Interviewer: How does a small helical binder hold on to a surface of strands where hydrophobic side chains lie among acids and bases? The target is a DUF3168 domain-containing protein from Bacillota.

Target sequence: MGNLLDNVKDYISENVKAENLTFGENLFINFYPDEPDLIVSVIDLGGYPPDLYAPTREKVVEIKFRTSTYEEGSVLGNEIMELFHSKENYHLGEIRVLHSYARTDVNYLYKDKNENEELVLELVFLIKK

Starting minibinder, 75 residues: SPRDFDADNEDDFQEVLRVGARGLRDEGLELYDLDKLLMDYAREHGMSLGSADRVSIRAIKFLRDHPEDVERILQ

Modelled complex:
């Protein structure tokens, strides 16, 4: 799973234009710090064991993020969703993704203690081997 | 033996929702405090990480959108 999360994080970093996302500064894996105000975190929600007769497995990833305004969060979340929603037969690094999709729309959660907006999105990856 | 909570079981969801509502009413918590509270509760009752996350988000959204229902939830 770590390889999938790393590759998802890299793909987000390389392809998202709405915000400047840099691993270790405002982009993380399995870590959602209180600072800075802008954060995107790629979180492992687990998955299912490999299918016995098909060399595939399903993995669930949460994108949890925080932005200064709801509008910024909506734009960022939709851009991330569009990277992975309804995509087929592509690679994330060396991982072959047969199908990926957003299991949820971009969901607003709440305003945090610093007046930032927190949102969440769930992605599912059907990967080979 | 006691069964694990099921994210698709409405009675189990109502228990999670009650925990969140008590957090807001009785413990003075804000919505942003509920994520850890509800995740811990759901995980303690046997939900997988993904299921606990799903039910927690559902409960938070409900309490955010229906703050007037907190008393009804807790009756």
């Amino acid at each position: 799973m770590g390889n999938l999360l790393d590759n998802v994080k890299d793909y987000i970093s390389e392809n998202v234009k709405a915000e400047n996302l840099t691993f270790g500064e405002n982009l993380f894996i399995n870590f959602y710090p209180d600072e800075p105000d802008l954060i995107v975190s790629v979180i492992d929600l687990g998955g299912y064991p490999p299918d016995l007769y098909a060399p595939t497995r399903e993995k669930v990833v949460e994108i949890k993020f925080r932005t200064s305004t709801y509008e910024e969060g909506s734009v960022l979340g939709n851009e991330i969703m569009e990277l992975f929603h309804s995509k087929e037969n592509y690679h994330l690094g060396e991982i072959r993704v047969l199908h990926s999709y957003a299991r949820t729309d971009v969901n607003y959660l709440y305003k945090d203690k610093n007046e930032n907006e927190e949102l969440v999105l769930e992605l599912v990856f059907l990967i080979k081997k | 033996s006691p069964r694990d909570f099921d994210a698709d079981n409405e009675d189990d969801f109502q228990e999670v929702l009650r925990v969140g509502a008590r957090g807001l009413r009785d413990e003075g918590l804000e919505l942003y405090d509920l994520d850890k509270l509800l995740m811990d509760y759901a995980r303690e009752h046997g939900m997988s990480l993904g299921s606990a996350d799903r039910v927690s988000i559902r409960a938070i959204k409900f309490l955010r959108d229906h703050p007037e229902d907190v008393e009804r939830i807790l009756q």

Designer: It has to cover nonpolar surface while compensating any polar groups that lose contact with water. Every structure and outcome here is a model's prediction, untested by experiment. Each trial edits the best binder so far, the incumbent, and is compared with it.

Interviewer: What do Y32W in helix 2 and S48D in a loop do?

Designer: The pair ranks higher and becomes the incumbent. The model cannot place the starting binder reliably, but now W32 rests against the target's Y110, D112 and K113. Binder D48 makes no lasting contact, though the two edits' effects cannot be separated.

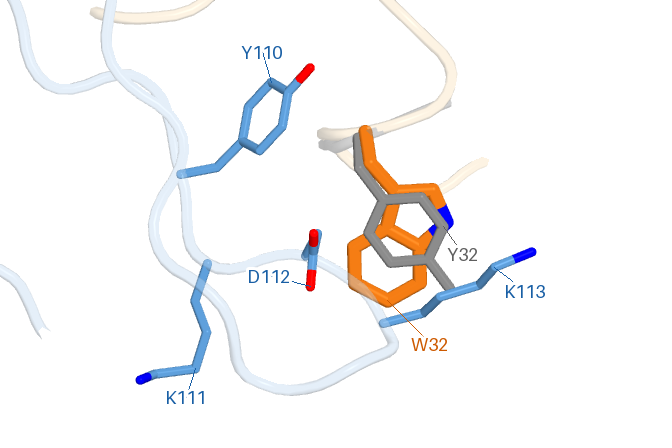
Y32W near target Y110, D112 and K113, with the old side chain gray, the new one orange and target residues blue. In every panel, a dashed line is a polar contact in that particular model; only those that persist from model to model count as bonds in the text.

Interviewer: And R64E, in helix 3?

Designer: A large predicted loss. R64 lies against target Y108 and hydrogen-bonds to the backbone of Y108 and L109. Glutamate cannot donate such bonds, which may be why the binder no longer has a reliable placement.

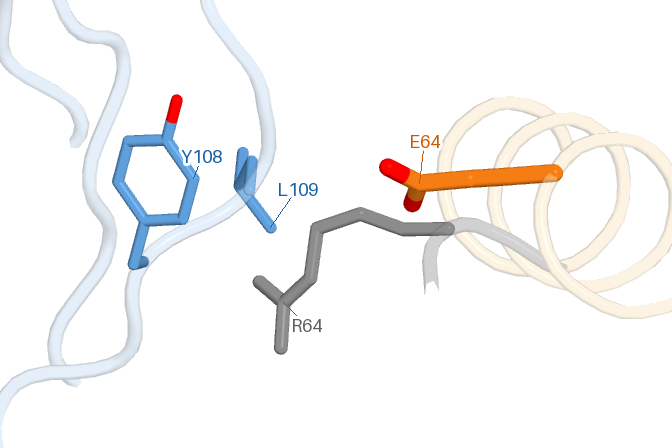
R64E beside target Y108 and L109.

Interviewer: What about D53E, R54M and R64E together, all in helix 3?

Designer: That ranks far lower, with no settled position. In the incumbent, D53 touches target L45 near the acidic E62, while R54 has no regular partner. R64E is very costly alone, so this says little about the other two.

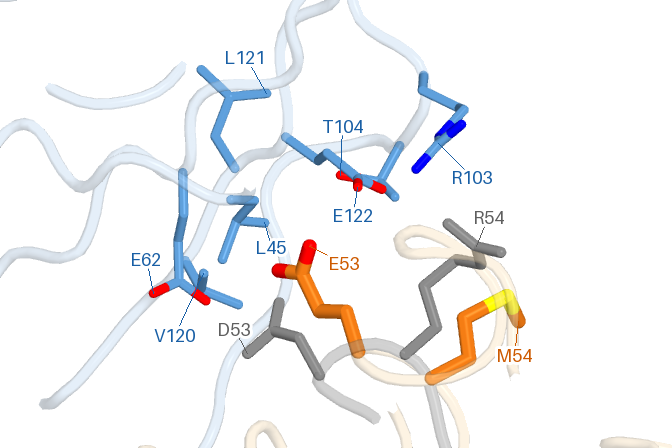
D53E and R54M with target L45, E62, R103 and E122.

Interviewer: How does L49R, also in helix 3, fare?

Designer: It ranks about level, so L49 stays. Both side chains touch target L45. Arginine adds a hydrogen bond to the backbone of target D44, without evident benefit.

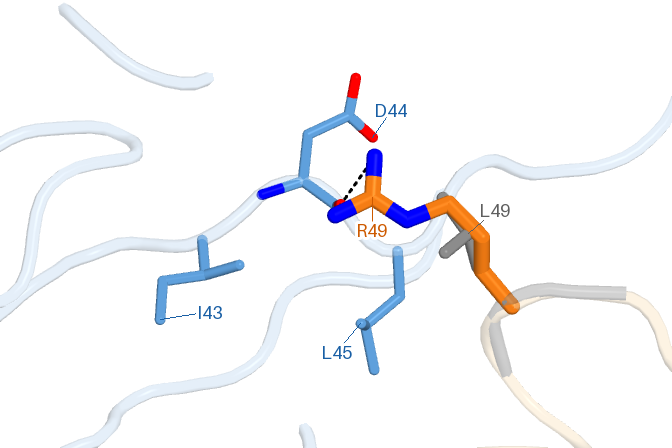
L49R near target I43, D44 and L45.

Interviewer: L31V in helix 2, with R64W?

Designer: Much less likely to bind, by the model. L31 normally leans on target Y110, and R64 holds the adjoining backbone. The variant cannot be placed with confidence. Valine's shorter reach, the loss of arginine's hydrogen bonds, or both could be responsible.

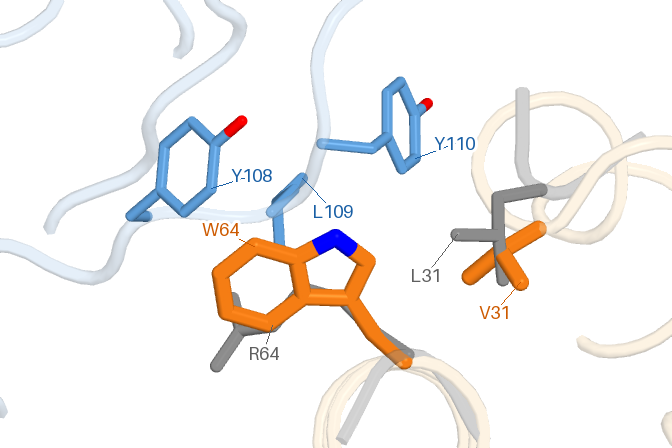
L31V and R64W overlaid on the earlier pose, with target Y108, L109 and Y110.

Interviewer: What happens with G50A in helix 3?

Designer: A predicted gain, and it is carried forward. Glycine only grazes target L45, while alanine brushes V60 as well. The methyl group may fill a little space, and alanine's greater preference for helices may also help.

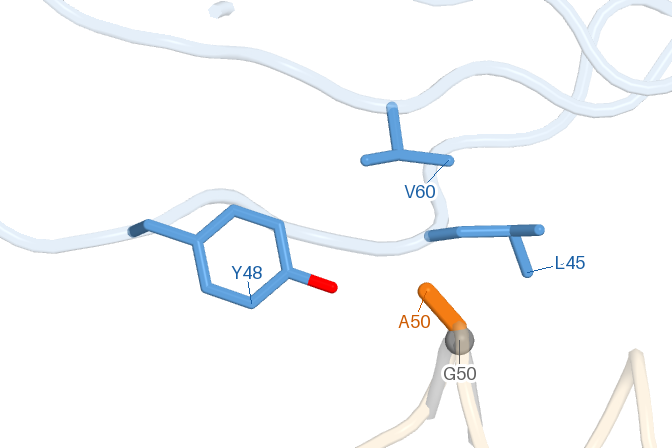
G50A among target L45, Y48 and V60.

Interviewer: And R64K?

Designer: It ranks far lower. Lysine keeps the charge, yet the binder's placement becomes uncertain. The inference is that bonding to the backbone of target Y108 and L109 takes arginine's flat guanidinium group, with its longer reach and spread of donors.

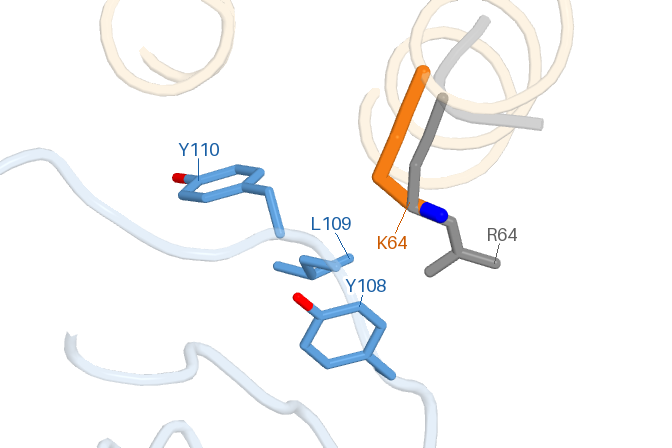
R64K beside target Y108, L109 and Y110.

Interviewer: What does D53M do?

Designer: The modelled interface deteriorates sharply, leaving no dependable arrangement. D53 touches target L45 close to E62 and E122, so removing its negative charge might have eased repulsion. The contacts don't explain the loss, though this polar patch may take poorly to a hydrophobic side chain.

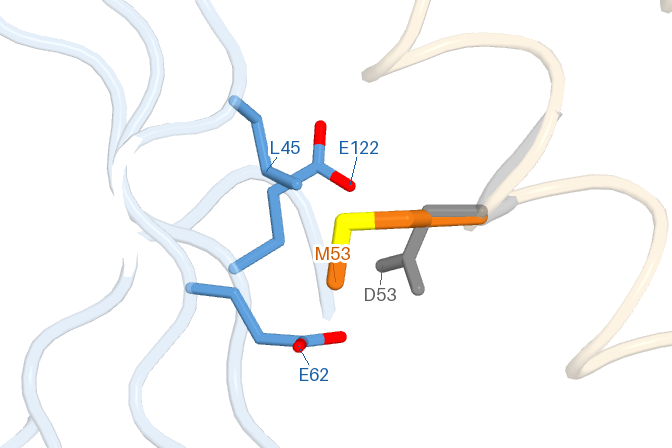
D53M overlaid on the earlier pose, with target L45, E62 and E122.

Interviewer: How about D53I with R64I?

Designer: A large predicted loss, again without a trustworthy placement. One isoleucine replaces a charged residue near the target's acids, and the other removes the donors that bond to its backbone. Either could be costly.

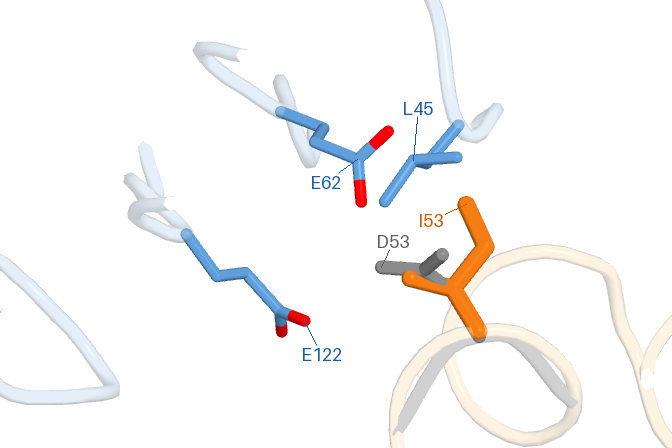
D53I overlaid on the earlier pose, near target L45, E62 and E122.

Interviewer: And A50S?

Designer: The ranking hardly moves, and A50 stays. Where alanine lightly touches target L45 and V60, serine hydrogen-bonds to target R103 and E122. Those bonds may only repay the cost of taking the hydroxyl out of water.

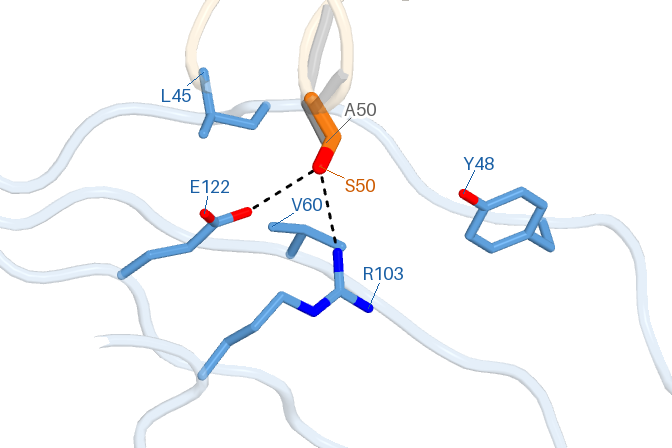
A50S with target L45, V60, R103 and E122.

Interviewer: What of D53I with R64D?

Designer: By the model, binding is far less likely, and no clear binding position emerges. Aspartate cannot supply R64's hydrogen bonds to the target backbone. As position 64 changes too, the effect of isoleucine near target L45 remains unknown.

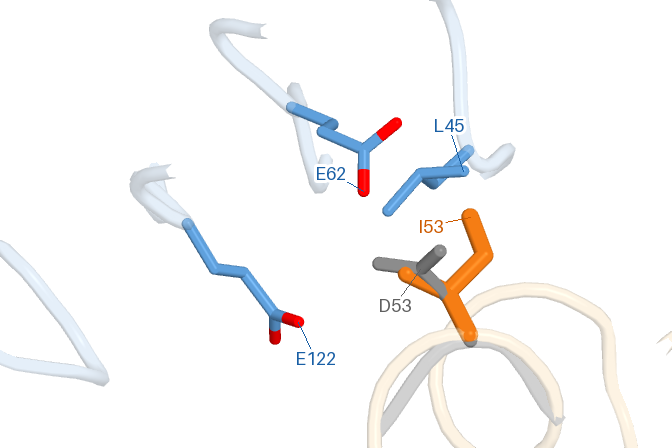
D53I superimposed on the earlier pose, beside target L45, E62 and E122.

Interviewer: What does D35E do in helix 2?

Designer: The modelled interface improves, giving a new incumbent. Glutamate keeps aspartate's salt bridge to target K64 and adds a hydrogen bond to target Y110. Its extra reach seems to outweigh coming close to the target's negative E62.

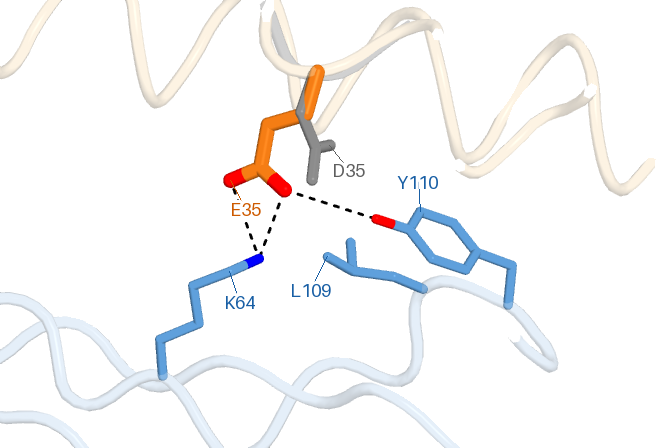
D35E near target K64, L109 and Y110.

Interviewer: And A7P in a loop, together with E35D and D53R?

Designer: The combination ranks higher, and all three are kept. R53 still touches target L45, but now lies along target E62 and forms a salt bridge with it, despite the positive K64 nearby. Binder R54 gains a salt bridge to target E122, while L49 eases away from target L45. D35 retains only the bridge to target K64, and position 7 has no stable contact either way. Turning repulsion into attraction at 53 is a plausible cause, but that edit is not isolated.

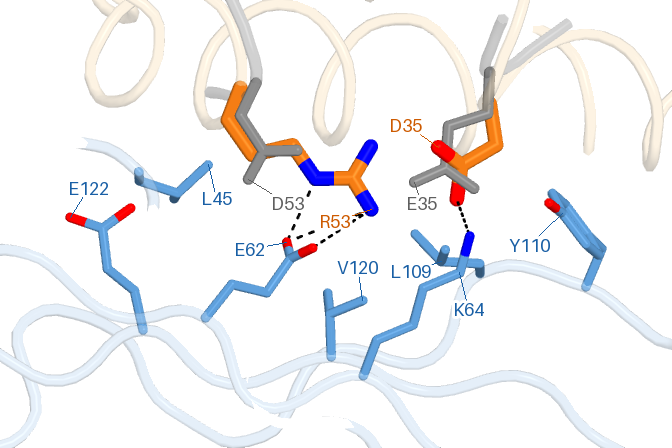
D53R and E35D with target L45, E62, K64, Y110 and E122.

Interviewer: How does L49R fare on this incumbent?

Designer: Here it is a predicted gain, and it is kept. Leucine only skims target L45, whereas arginine rests on it and forms a salt bridge with target D44. Binder D35 also gains a hydrogen bond to target Y110, and the backbone of A50 bonds to that of target L45. The same edit is neutral in the earlier design, so its value appears to depend on the surrounding residues.

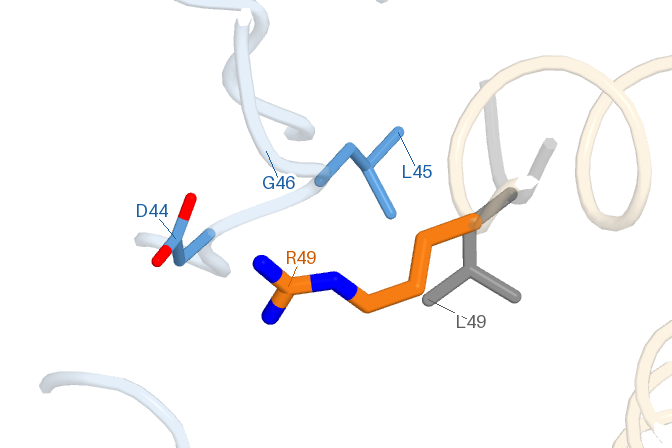
L49R beside target D44, L45 and G46.

Interviewer: What about R53K?

Designer: It ranks lower. Lysine keeps the contacts with target L45 and E62, salt bridge included, but binder D35 loses its hydrogen bond to target Y110. Arginine's shape may better support the neighboring polar network.

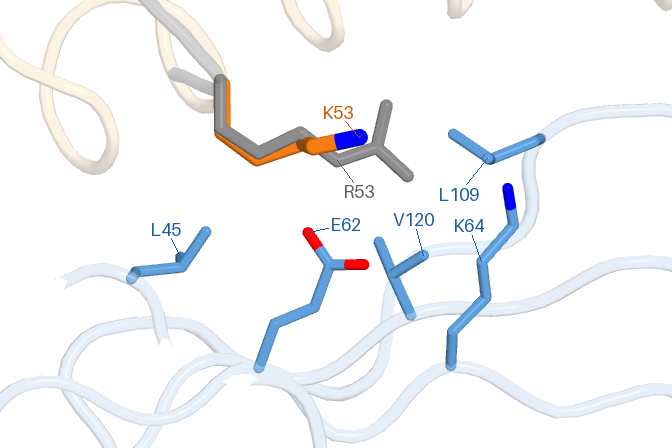
R53K among target L45, E62 and K64.

Interviewer: D11A, M39K and D69E, in helices 1, 2 and 4?

Designer: Less likely to bind, by the model. None of these positions consistently touches the target before or after, so the contacts offer no explanation.

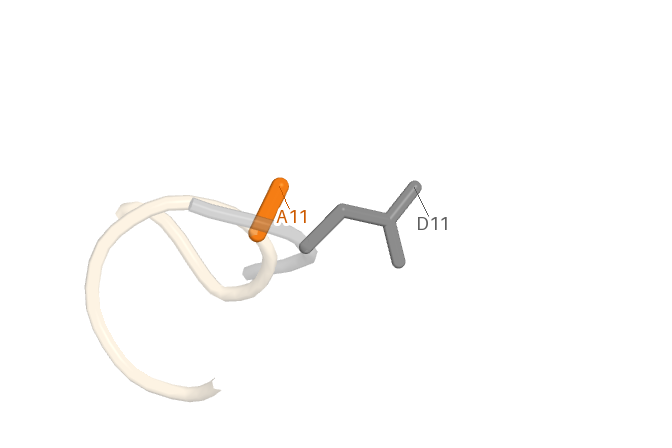
D11A, with no target residue near enough to draw.

Interviewer: And W32E and A50V, with I57M in helix 3?

Designer: A large predicted loss. E32 keeps tryptophan's neighbors and adds a salt bridge and a backbone hydrogen bond with target K113. M57, like isoleucine, covers target L109 and V120, and D35 now presses on target Y110. However, V50 meets target L45 and V60 without alanine's backbone bond, and R49 loses its bridge to target D44. Branched valine may unsettle that end of the helix, though no single edit can be blamed.

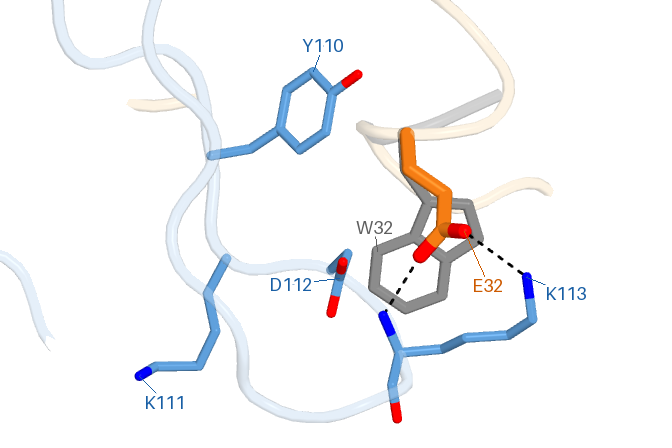
W32E near target Y110, D112 and K113.

Interviewer: What happens with A50W?

Designer: The modelled interface deteriorates. Tryptophan preserves the backbone bond to target L45 and the contact with V60, and spreads onto the target's L45, Y48 and R103. Accommodating that bulk may cost more than the added contact returns.

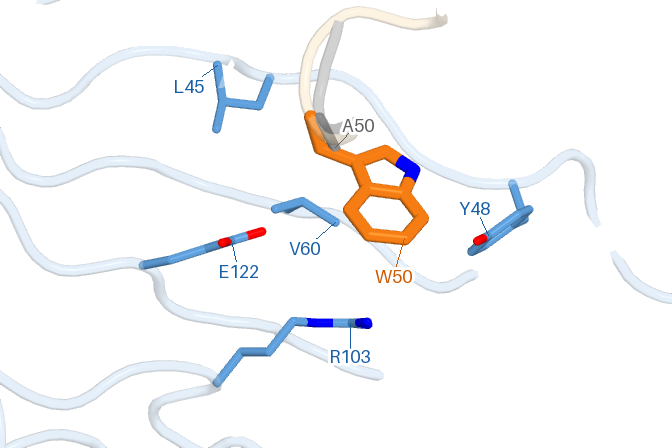
A50W among target L45, Y48, V60 and R103.

Interviewer: And W32Y?

Designer: Essentially no predicted change, so W32 stays. Both rings lie against target Y110, D112 and K113. The earlier gain from Y32W with S48D may therefore owe something to D48, or tryptophan may matter more in a less developed interface.

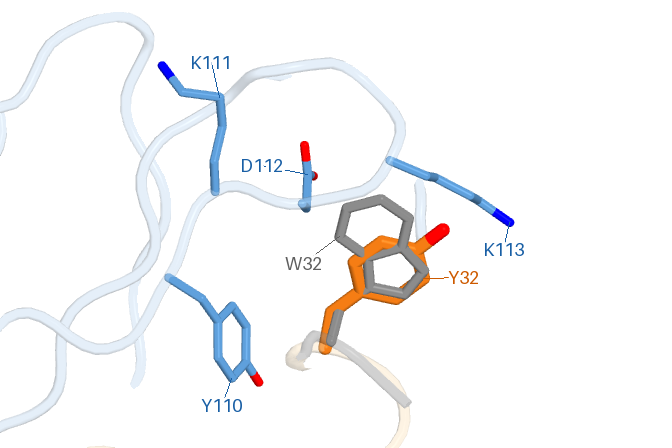
W32Y beside target Y110, D112 and K113.

Interviewer: Which design is best overall?

Designer: The one carrying A7P, Y32W, S48D, L49R, G50A and D53R. It ranks far higher than the start and has a confidently predicted interface.

Its sequence: SPRDFDPDNEDDFQEVLRVGARGLRDEGLELWDLDKLLMDYAREHGMDRASARRVSIRAIKFLRDHPEDVERILQ

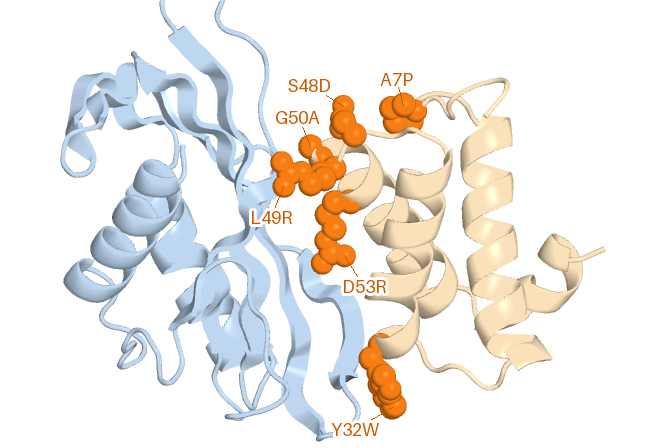
The final complex, with the target pale blue, the binder pale orange and side chains that differ from the start as orange spheres.

Interviewer: So what does this target want from a binder?

Designer: The predictions favor hydrophobic contact from helices 2 and 3, bordered by well-placed charges. Binder L31, I60 and an aromatic residue at 32, tryptophan or tyrosine, gather around target Y110, while I57 covers target L109 and V120. An acid at 35 pairs with target K64, and K61 hydrogen-bonds to target N107.

They favor arginine at 64 for the backbone of target Y108 and L109, at 53 for target E62 and, in that setting, at 49 for target D44. Position 50 suits a small side chain, alanine or serine. They disfavor replacing R64, even with lysine, putting methionine or lysine at 53, and adding bulk at 50. An extra contact is not enough to raise a design's rank, especially when it comes at the expense of existing ones.